The antibody in this series covers a largely acidic surface of coenzyme PQQ synthesis protein D (PqqD) from Cyanophyceae, where helices and their connecting loops set aspartates and glutamates around a hydrophobic patch. All structures and outcomes here are computed from predictions of the interface, not measured.

Target sequence: MKEVSIPHHIYTSFFEESAVLLDAKKNIYYALNDSAADFWKLLVKSDSVEETLKEISDLYECSSTVVLKDMEALVDRLLKAGLLEIKRSNL

Starting antibody Fv: VH: EVQLVQSGAEVKKPGSSVKVSCKASGGSVSNSHISWVRQAPGQGLEWMGGIFPVFDSTNYAQKFQGRVTITADESTSTAYMELSSLRSEDTAVYYCARLDKTSRIITGTSWGQGTLVTVSS VL: NFMLTQPHSVSESPGKTVTISCTRSSGSIGDGFVYWYQQRPGSAPTTVIYRNNNRPSGVPDRFSGSIDSSSNSASLTISGLKTEDEADYYCQSWDKDNDVKVFGGGTKLTVL

Modelled complex:
Amino acid sequence: MKEVSIPHHIYTSFFEESAVLLDAKKNIYYALNDSAADFWKLLVKSDSVEETLKEISDLYECSSTVVLKDMEALVDRLLKAGLLEIKRSNL
Amino acid sequence: EVQLVQSGAEVKKPGSSVKVSCKASGGSVSNSHISWVRQAPGQGLEWMGGIFPVFDSTNYAQKFQGRVTITADESTSTAYMELSSLRSEDTAVYYCARLDKTSRIITGTSWGQGTLVTVSS
Amino acid sequence: NFMLTQPHSVSESPGKTVTISCTRSSGSIGDGFVYWYQQRPGSAPTTVIYRNNNRPSGVPDRFSGSIDSSSNSASLTISGLKTEDEADYYCQSWDKDNDVKVFGGGTKLTVL
């Protein structure tokens, strides 16, 4: 799975079971709930997709294979929405 | 706190099926792992299987593979366990159990009150 | 799959300390979180330890959990033993390779 980062113009507010993201460039709000909010919170903390997936697997006590499949789809949706961007190599 | 309330006791004949329900209140069944665990009279706890609906994940213990079906209905916050081809050794108390979470932190496991299923001729 | 082995029974006097072991047969005990459940006669189980060493709200601090990698086991320790602690105790862990839950055989604690 490719590594990603959160663009600087994305602002996050966390609630009990959800997160609200503001794209300050587009002036659009997005809502994440359940496992998507857990993923986002852990990604903000660790800044690593690999570490985030390991923590999600431990948090839910659910196999890494099942978690990986579900989270890949989530990451692709977040990339398409401009809420994540791919980390670049040192080239 | 999440409370798990199960359906009432049942008496069944060998060869039939039973479907036990487990309704969660104060929480969701879809974003947590729900397990089914049984206990035959005088015996220990035996894991039968579980469901994690948000991940579309259902798993069964090998012993019950092919006889047990676990499902969830998010609209009613209810999980179900159906056991088919019942035998006398399936006489047990059947429990549902849910991993509890608060603010993304697991805080324990909640257990339903149990459902006695008696299989007799 | 692995098994979790517990002693069939343990007994101890009120006020003393008891330790109930839970030994994993293959793989590392550290690979999955360990839970401990208390079950009094005629009642549903309740959780006394979650994720190796944490107590749910309302569980007295005389209950503690630990992991020992060298013996490949988890332990439940009950200090200041009370007659109300007389119950069956089960350990449980997650077999992540097979994505199943594994219960120990249970330990009957008698408080004499």
């Amino acid at each position: 799975m490719k590594e990603v980062s959160i663009p600087h113009h994305i602002y996050t507010s966390f609630f009990e079971e959800s997160a609200v993201l503001l794209d300050a460039k587009k002036n659009i709000y997005y809502a994440l709930n359940d496992s998507a909010a857990d993923f986002w919170k852990l990604l903000v903390k660790s800044d690593s997709v690999e570490e985030t997936l390991k923590e999600i697997s431990d948090l839910y006590e659910c196999s890494s294979t099942v978690v990986l499949k579900d989270m890949e789809a989530l990451v692709d949706r977040l990339l398409k929405a401009g809420l994540l961007e791919i980390k670049r190599s040192n080239l | 706190e999440v409370q798990l309330v199960q359906s009432g006791a049942e008496v069944k004949k060998p060869g039939s099926s039973v479907k036990v329900s487990c309704k969660a209140s104060g929480g969701s069944v879809s974003n947590s792992h729900i397990s089914w665990v049984r206990q035959a009279p005088g015996q220990g706890l035996e894991w039968m299987g579980g469901i994690f609906p948000v991940f579309d994940s259902t798993n069964y213990a090998q012993k019950f593979q092919g006889r047990v079906t676990i499902t969830a209905d998010e609209s009613t916050s209810t999980a179900y366990m159906e056991l088919s081809s019942l035998r006398s050794e399936d006489t047990a108390v059947y429990y549902c159990a849910r991993l509890d979470k608060t603010s993304r932190i697991i805080t324990g496991t909640s257990w339903g009150q149990g459902t006695l299923v008696t299989v007799s001729s | 799959n692995f098994m979790l082995t517990q002693p069939h029974s343990v007994s101890e006097s009120p006020g003393k300390t008891v330790t109930i072991s839970c030994t994993r047969s293959s793989g590392s005990i550290g690979d999955g979180f360990v839970y401990w459940y208390q079950q009094r006669p005629g009642s549903a189980p309740t959780t006394v330890i979650y994720r190796n060493n944490n107590r749910p709200s309302g569980v007295p601090d005389r209950f503690s959990g630990s992991i020992d990698s060298s013996s490949n086991s988890a332990s439940l320790t009950i200090s200041g033993l009370k007659t109300e602690d007389e119950a069956d105790y089960y350990c449980q862990s997650w077999d992540k390779d097979n994505d199943v839950k594994v219960f120990g055989g249970g330990t009957k604690l008698t408080v004499l």

Antibody residues carry H: (heavy chain) or L: (light chain), and target residues have no prefix. Numbering runs sequentially along each chain, not by an antibody scheme. Each variant is made from and compared with the parent, the best design so far.

Problem: What is the predicted binding outcome of L:F33S with L:K101T?

Solution: A large reduction. In the parent, L:Phe33 grazes Asp58 and Glu61, while L:Lys101 forms a salt bridge with Glu61. The variant cannot be placed reliably on the target. Losing the ring, the charge or both may be responsible.

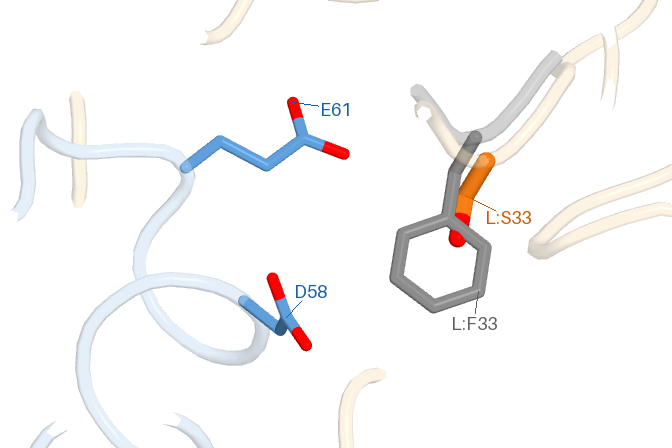
L:F33S near Asp58 and Glu61, with the old side chain gray, the new one orange and target residues blue. The close-ups each come from a single predicted structure, whose polar contacts are dashed; the description keeps to bonds found in a majority of the models.

Problem: Would one expect H:K101A with L:K101T to bind less well than the parent?

Solution: Yes, much weaker binding is predicted. H:Lys101 in CDR-H3 pairs with Asp38, and both rests against and hydrogen-bonds to Tyr60. With both lysines replaced, no dependable pose emerges. Removing positive charges plausibly suits this acidic surface poorly, though neither mutation is tested alone.

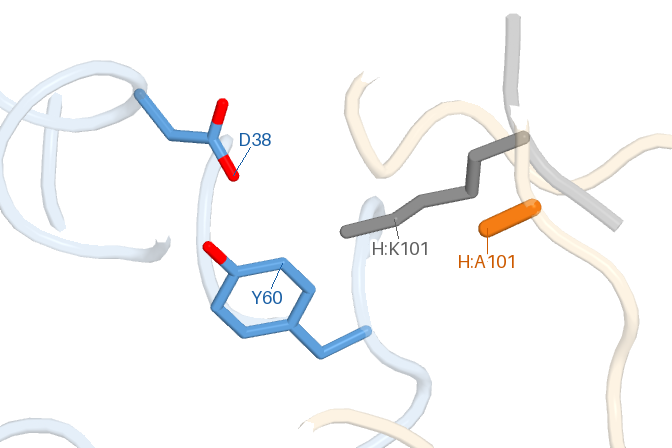
H:K101A beside Asp38 and Tyr60.

Problem: Tag the prediction for H:I106V as better, worse or tie.

Solution: Tie, so the parent stays. H:Ile106 in CDR-H3 only brushes Leu59 and Glu61, and the shorter valine still reaches Leu59. Elsewhere, new packing on Cys62, Val66 and Val67 may offset the loss of H:Arg104's salt bridge to Asp38.

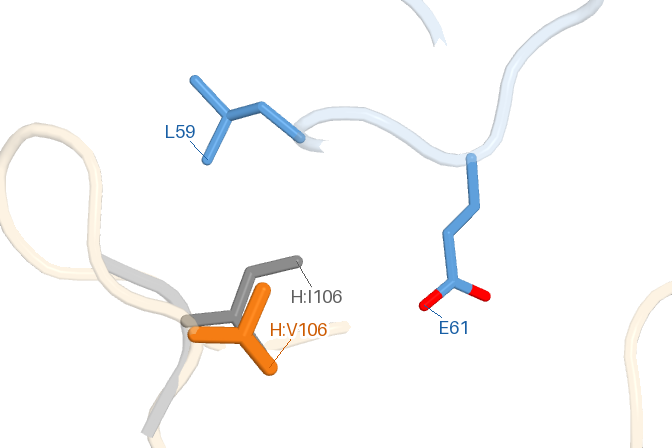
H:I106V beside Leu59 and Glu61.

Problem: What does H:F55N do to modelled binding?

Solution: It reduces it. H:Phe55 in CDR-H2 nestles among Ser35, Tyr60, Cys62, Asp70 and Met71. With asparagine, the binding geometry becomes uncertain, suggesting that a small polar amide cannot replace a ring on this partly hydrophobic patch.

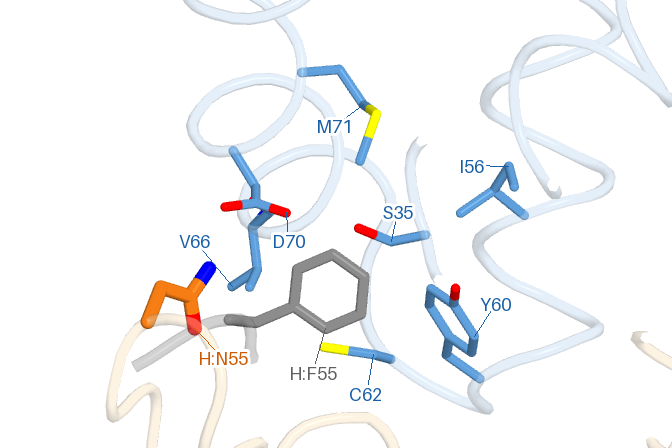
H:F55N amid Ser35, Tyr60, Cys62, Asp70 and Met71.

Problem: Would one expect H:N31R to bind less well than the parent?

Solution: No, comparable binding is expected, and the parent is retained. This CDR-H1 position already lies against Asp34, and arginine adds a salt bridge to it. However, H:Lys101 loses its hydrogen bond to Tyr60, so gains and losses may cancel.

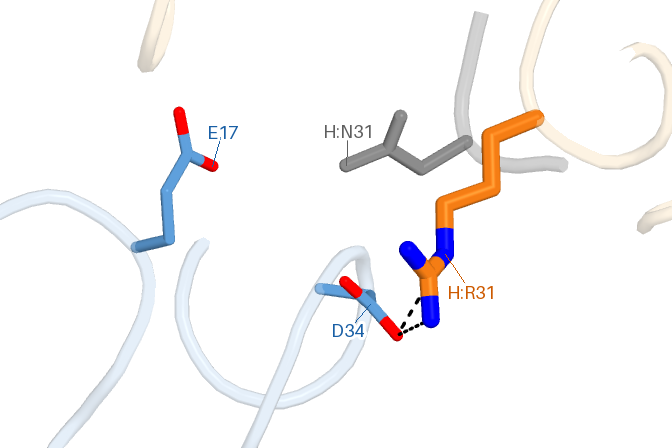
H:N31R with Glu17 and Asp34.

Problem: Is H:F55W predicted to be better, worse or a tie?

Solution: A tie, and phenylalanine stays. Tryptophan keeps the same neighbors and also reaches Ile56 and Val67, while H:Lys101's hydrogen bond to Tyr60 disappears. The patch seems to accept either aromatic side chain without rewarding extra bulk.

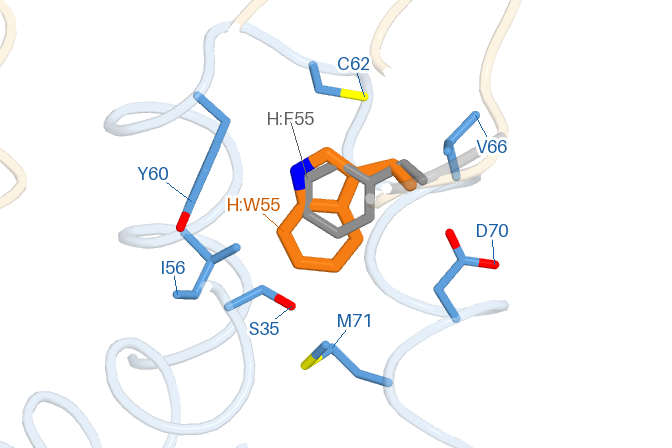
H:F55W amid Ser35, Ile56, Tyr60, Cys62, Asp70 and Met71.

Problem: What is the computed effect on binding of L:R51E with L:D99G?

Solution: A large reduction. L:Arg51 in CDR-L2 hydrogen-bonds to the Asp58 backbone and pairs with Glu61, while L:Asp99 in CDR-L3 rests on Ser63. The variant has no trustworthy pose. Glutamate probably repels its acidic neighbors, but glycine may also contribute by loosening its loop.

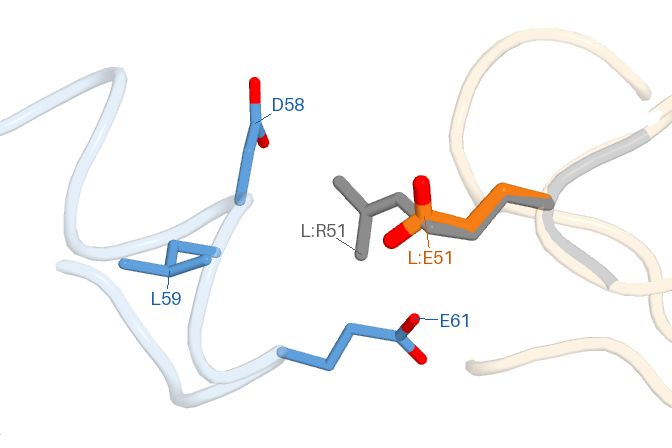
L:R51E laid onto the parent's pose, near Asp58, Leu59 and Glu61.

Problem: Is L:R51M with L:W94Y expected to bind less well than the parent?

Solution: Yes, far weaker binding is expected. Methionine cannot form arginine's salt bridge, and tyrosine replaces a CDR-L3 tryptophan that lies across Glu61, Cys62 and Ser63. The modelled complex is too uncertain to show new contacts. Lost charge is a plausible cause, but the two effects cannot be separated.

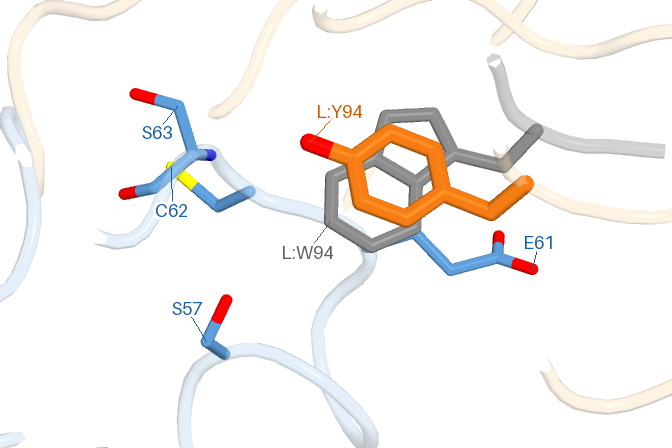
L:W94Y with Ser57, Glu61, Cys62 and Ser63.

Problem: Label the prediction for L:W94L as better, worse or tie.

Solution: Better, and this variant becomes the parent. Leucine keeps only tryptophan's contact with Glu61, while the heavy chain gains packing on Asp34, Cys62 and Val66. The smaller side chain may let the antibody settle differently. The gain comes despite losses elsewhere, including L:Lys101's salt bridge to Glu61, so that bridge appears dispensable here.

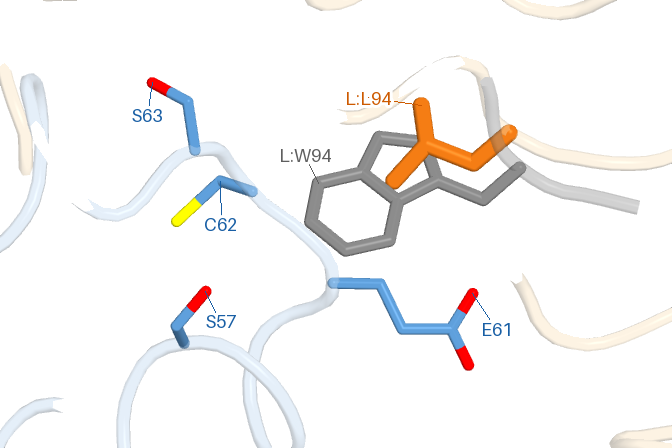
L:W94L with Ser57, Glu61, Cys62 and Ser63.

Problem: What binding outcome is predicted for H:I105L?

Solution: A reduction. Either isomer only skims Leu59 from CDR-H3, so the local contacts do not explain it. Altered branching may shift the loop: H:Arg104 lets go of Glu17 and Asp34, although H:Lys101 gains a salt bridge to Asp38.

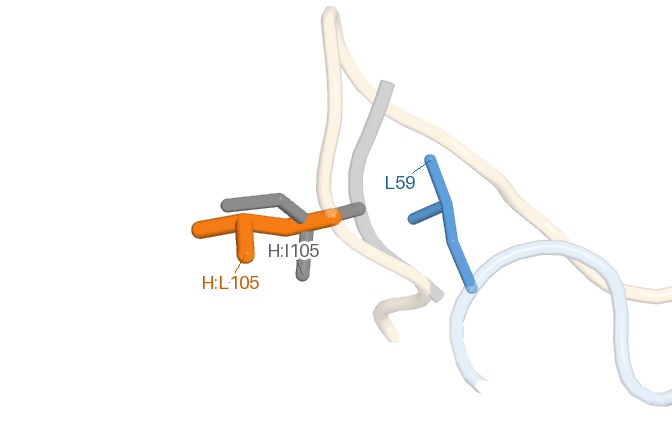
H:I105L beside Leu59.

Problem: Would one expect H:S30R with L:F33Y to bind less well than the parent?

Solution: No, better binding is expected, and both mutations carry forward. H:Ser30 in CDR-H1 has no lasting contact, whereas arginine forms a salt bridge with Asp34. In CDR-L1, tyrosine keeps phenylalanine's packing on Glu61 and adds packing and a hydrogen bond to Asp58. Both give an acidic residue a suitable partner, so neither can take sole credit.

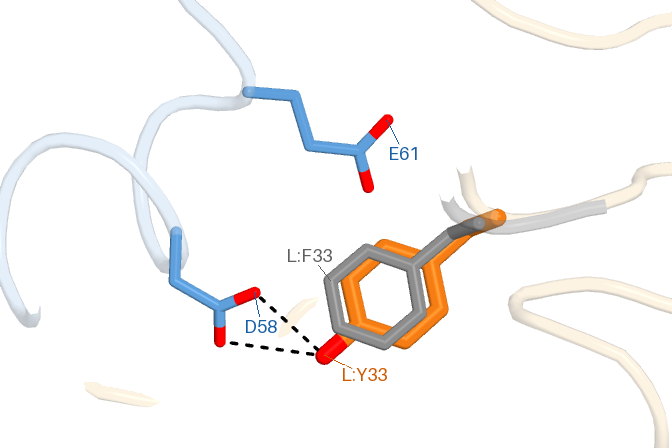
L:F33Y beside Asp58 and Glu61.

Problem: Tag the prediction for H:V54Y with L:R51H as better, worse or tie.

Solution: Worse, by a wide margin. In CDR-H2, tyrosine turns valine's glancing contacts with Asp34 and Ser35 into packing and hydrogen-bonds to Ser35. Histidine, shorter and mostly neutral, loses L:Arg51's salt bridges to Asp58 and Glu61 and its hydrogen bonds to the Asp58 and Leu59 backbone. That loss probably dominates, though a cost from tyrosine cannot be excluded.

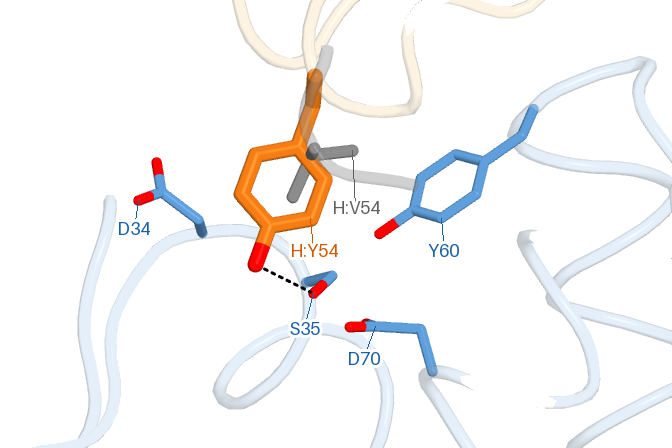
H:V54Y with Asp34, Ser35, Tyr60 and Asp70.

Problem: How does H:T102N affect predicted binding?

Solution: There is no meaningful shift, and the parent stands. H:Thr102 in CDR-H3 scarcely reaches Glu17, and asparagine finds no stable partner. The neighboring H:Ser103 loses its backbone hydrogen bond to Glu17, which apparently matters little.

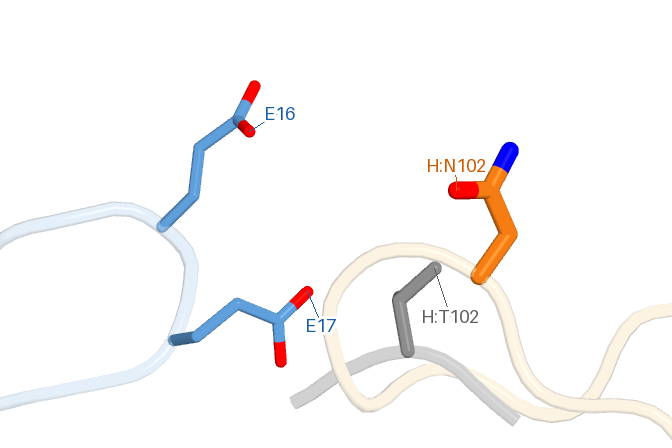
H:T102N near Glu16 and Glu17.

Problem: Is H:F52I expected to bind less well than the parent?

Solution: No, better binding is predicted, making this the new parent. In CDR-H2, isoleucine keeps phenylalanine's contact with Cys62 but gives up Tyr60. H:His33 now hydrogen-bonds to the backbone of Tyr60 and Glu61, and H:Val54 settles against Ser35. Removing the ring may give these neighbors room to approach.

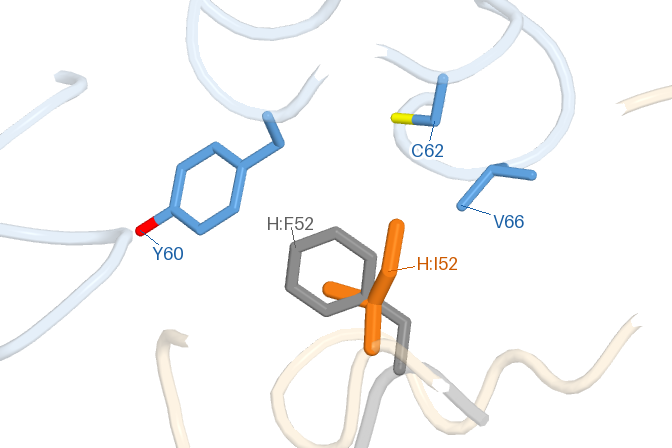
H:F52I with Tyr60, Cys62 and Val66.

Problem: Is L:D99Q computed to be better, worse or a tie?

Solution: Worse, so aspartate stays. Both residues hydrogen-bond to the side chain and backbone of Ser63, but glutamine packs against Cys62 instead of Ser63, and L:Lys96 also loses its packing on Ser63. The shorter, charged aspartate may hold CDR-L3 in place better, though contacts gained elsewhere leave the cause unclear.

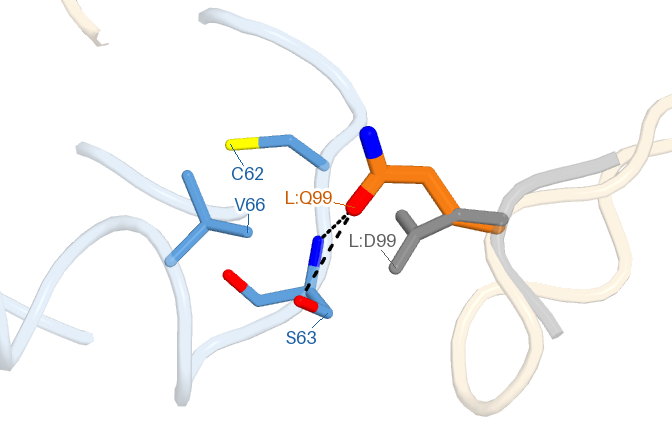
L:D99Q with Cys62, Ser63 and Val66.

The best design overall carries H:S30R, H:F52I, L:F33Y and L:W94L. Its interface is modelled with confidence, and it is predicted to bind far better than the start.

Final sequence: VH: EVQLVQSGAEVKKPGSSVKVSCKASGGSVRNSHISWVRQAPGQGLEWMGGIIPVFDSTNYAQKFQGRVTITADESTSTAYMELSSLRSEDTAVYYCARLDKTSRIITGTSWGQGTLVTVSS VL: NFMLTQPHSVSESPGKTVTISCTRSSGSIGDGYVYWYQQRPGSAPTTVIYRNNNRPSGVPDRFSGSIDSSSNSASLTISGLKTEDEADYYCQSLDKDNDVKVFGGGTKLTVL

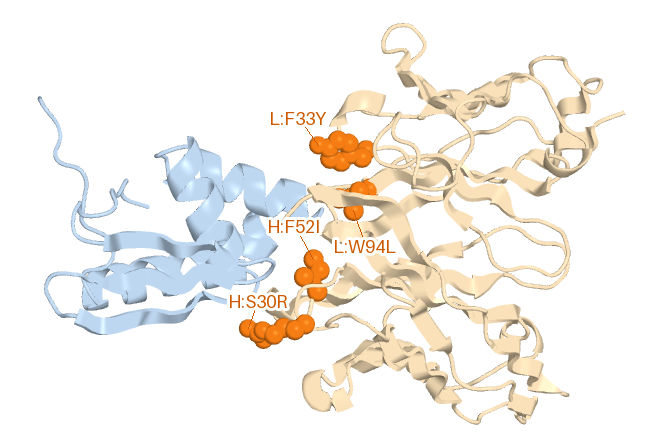
The final complex, with the target pale blue, the antibody pale orange and side chains that differ from the start as orange spheres.

The predictions favor a binder that meets this target's acids with positive charges and hydrogen-bond donors. L:Arg51, L:Tyr33 and L:Tyr35 engage the Asp58 and Glu61 region, H:Arg30 pairs with Asp34, and H:Arg104 with Asp38, while H:Lys101 lies along Leu59 and Tyr60. They also favor an aromatic ring at H:55 for the hydrophobic patch, medium aliphatic side chains in place of rings at H:52 and L:94, isoleucine at H:105, and aspartate at L:99 beside Ser63.

They argue against a small polar residue at H:55 and against removing both the H:101 and L:101 lysines, or the L:101 lysine together with the L:33 ring. Replacing L:Arg51 looks especially risky: every variant lacking it is predicted to bind far worse, although each also carries a second mutation.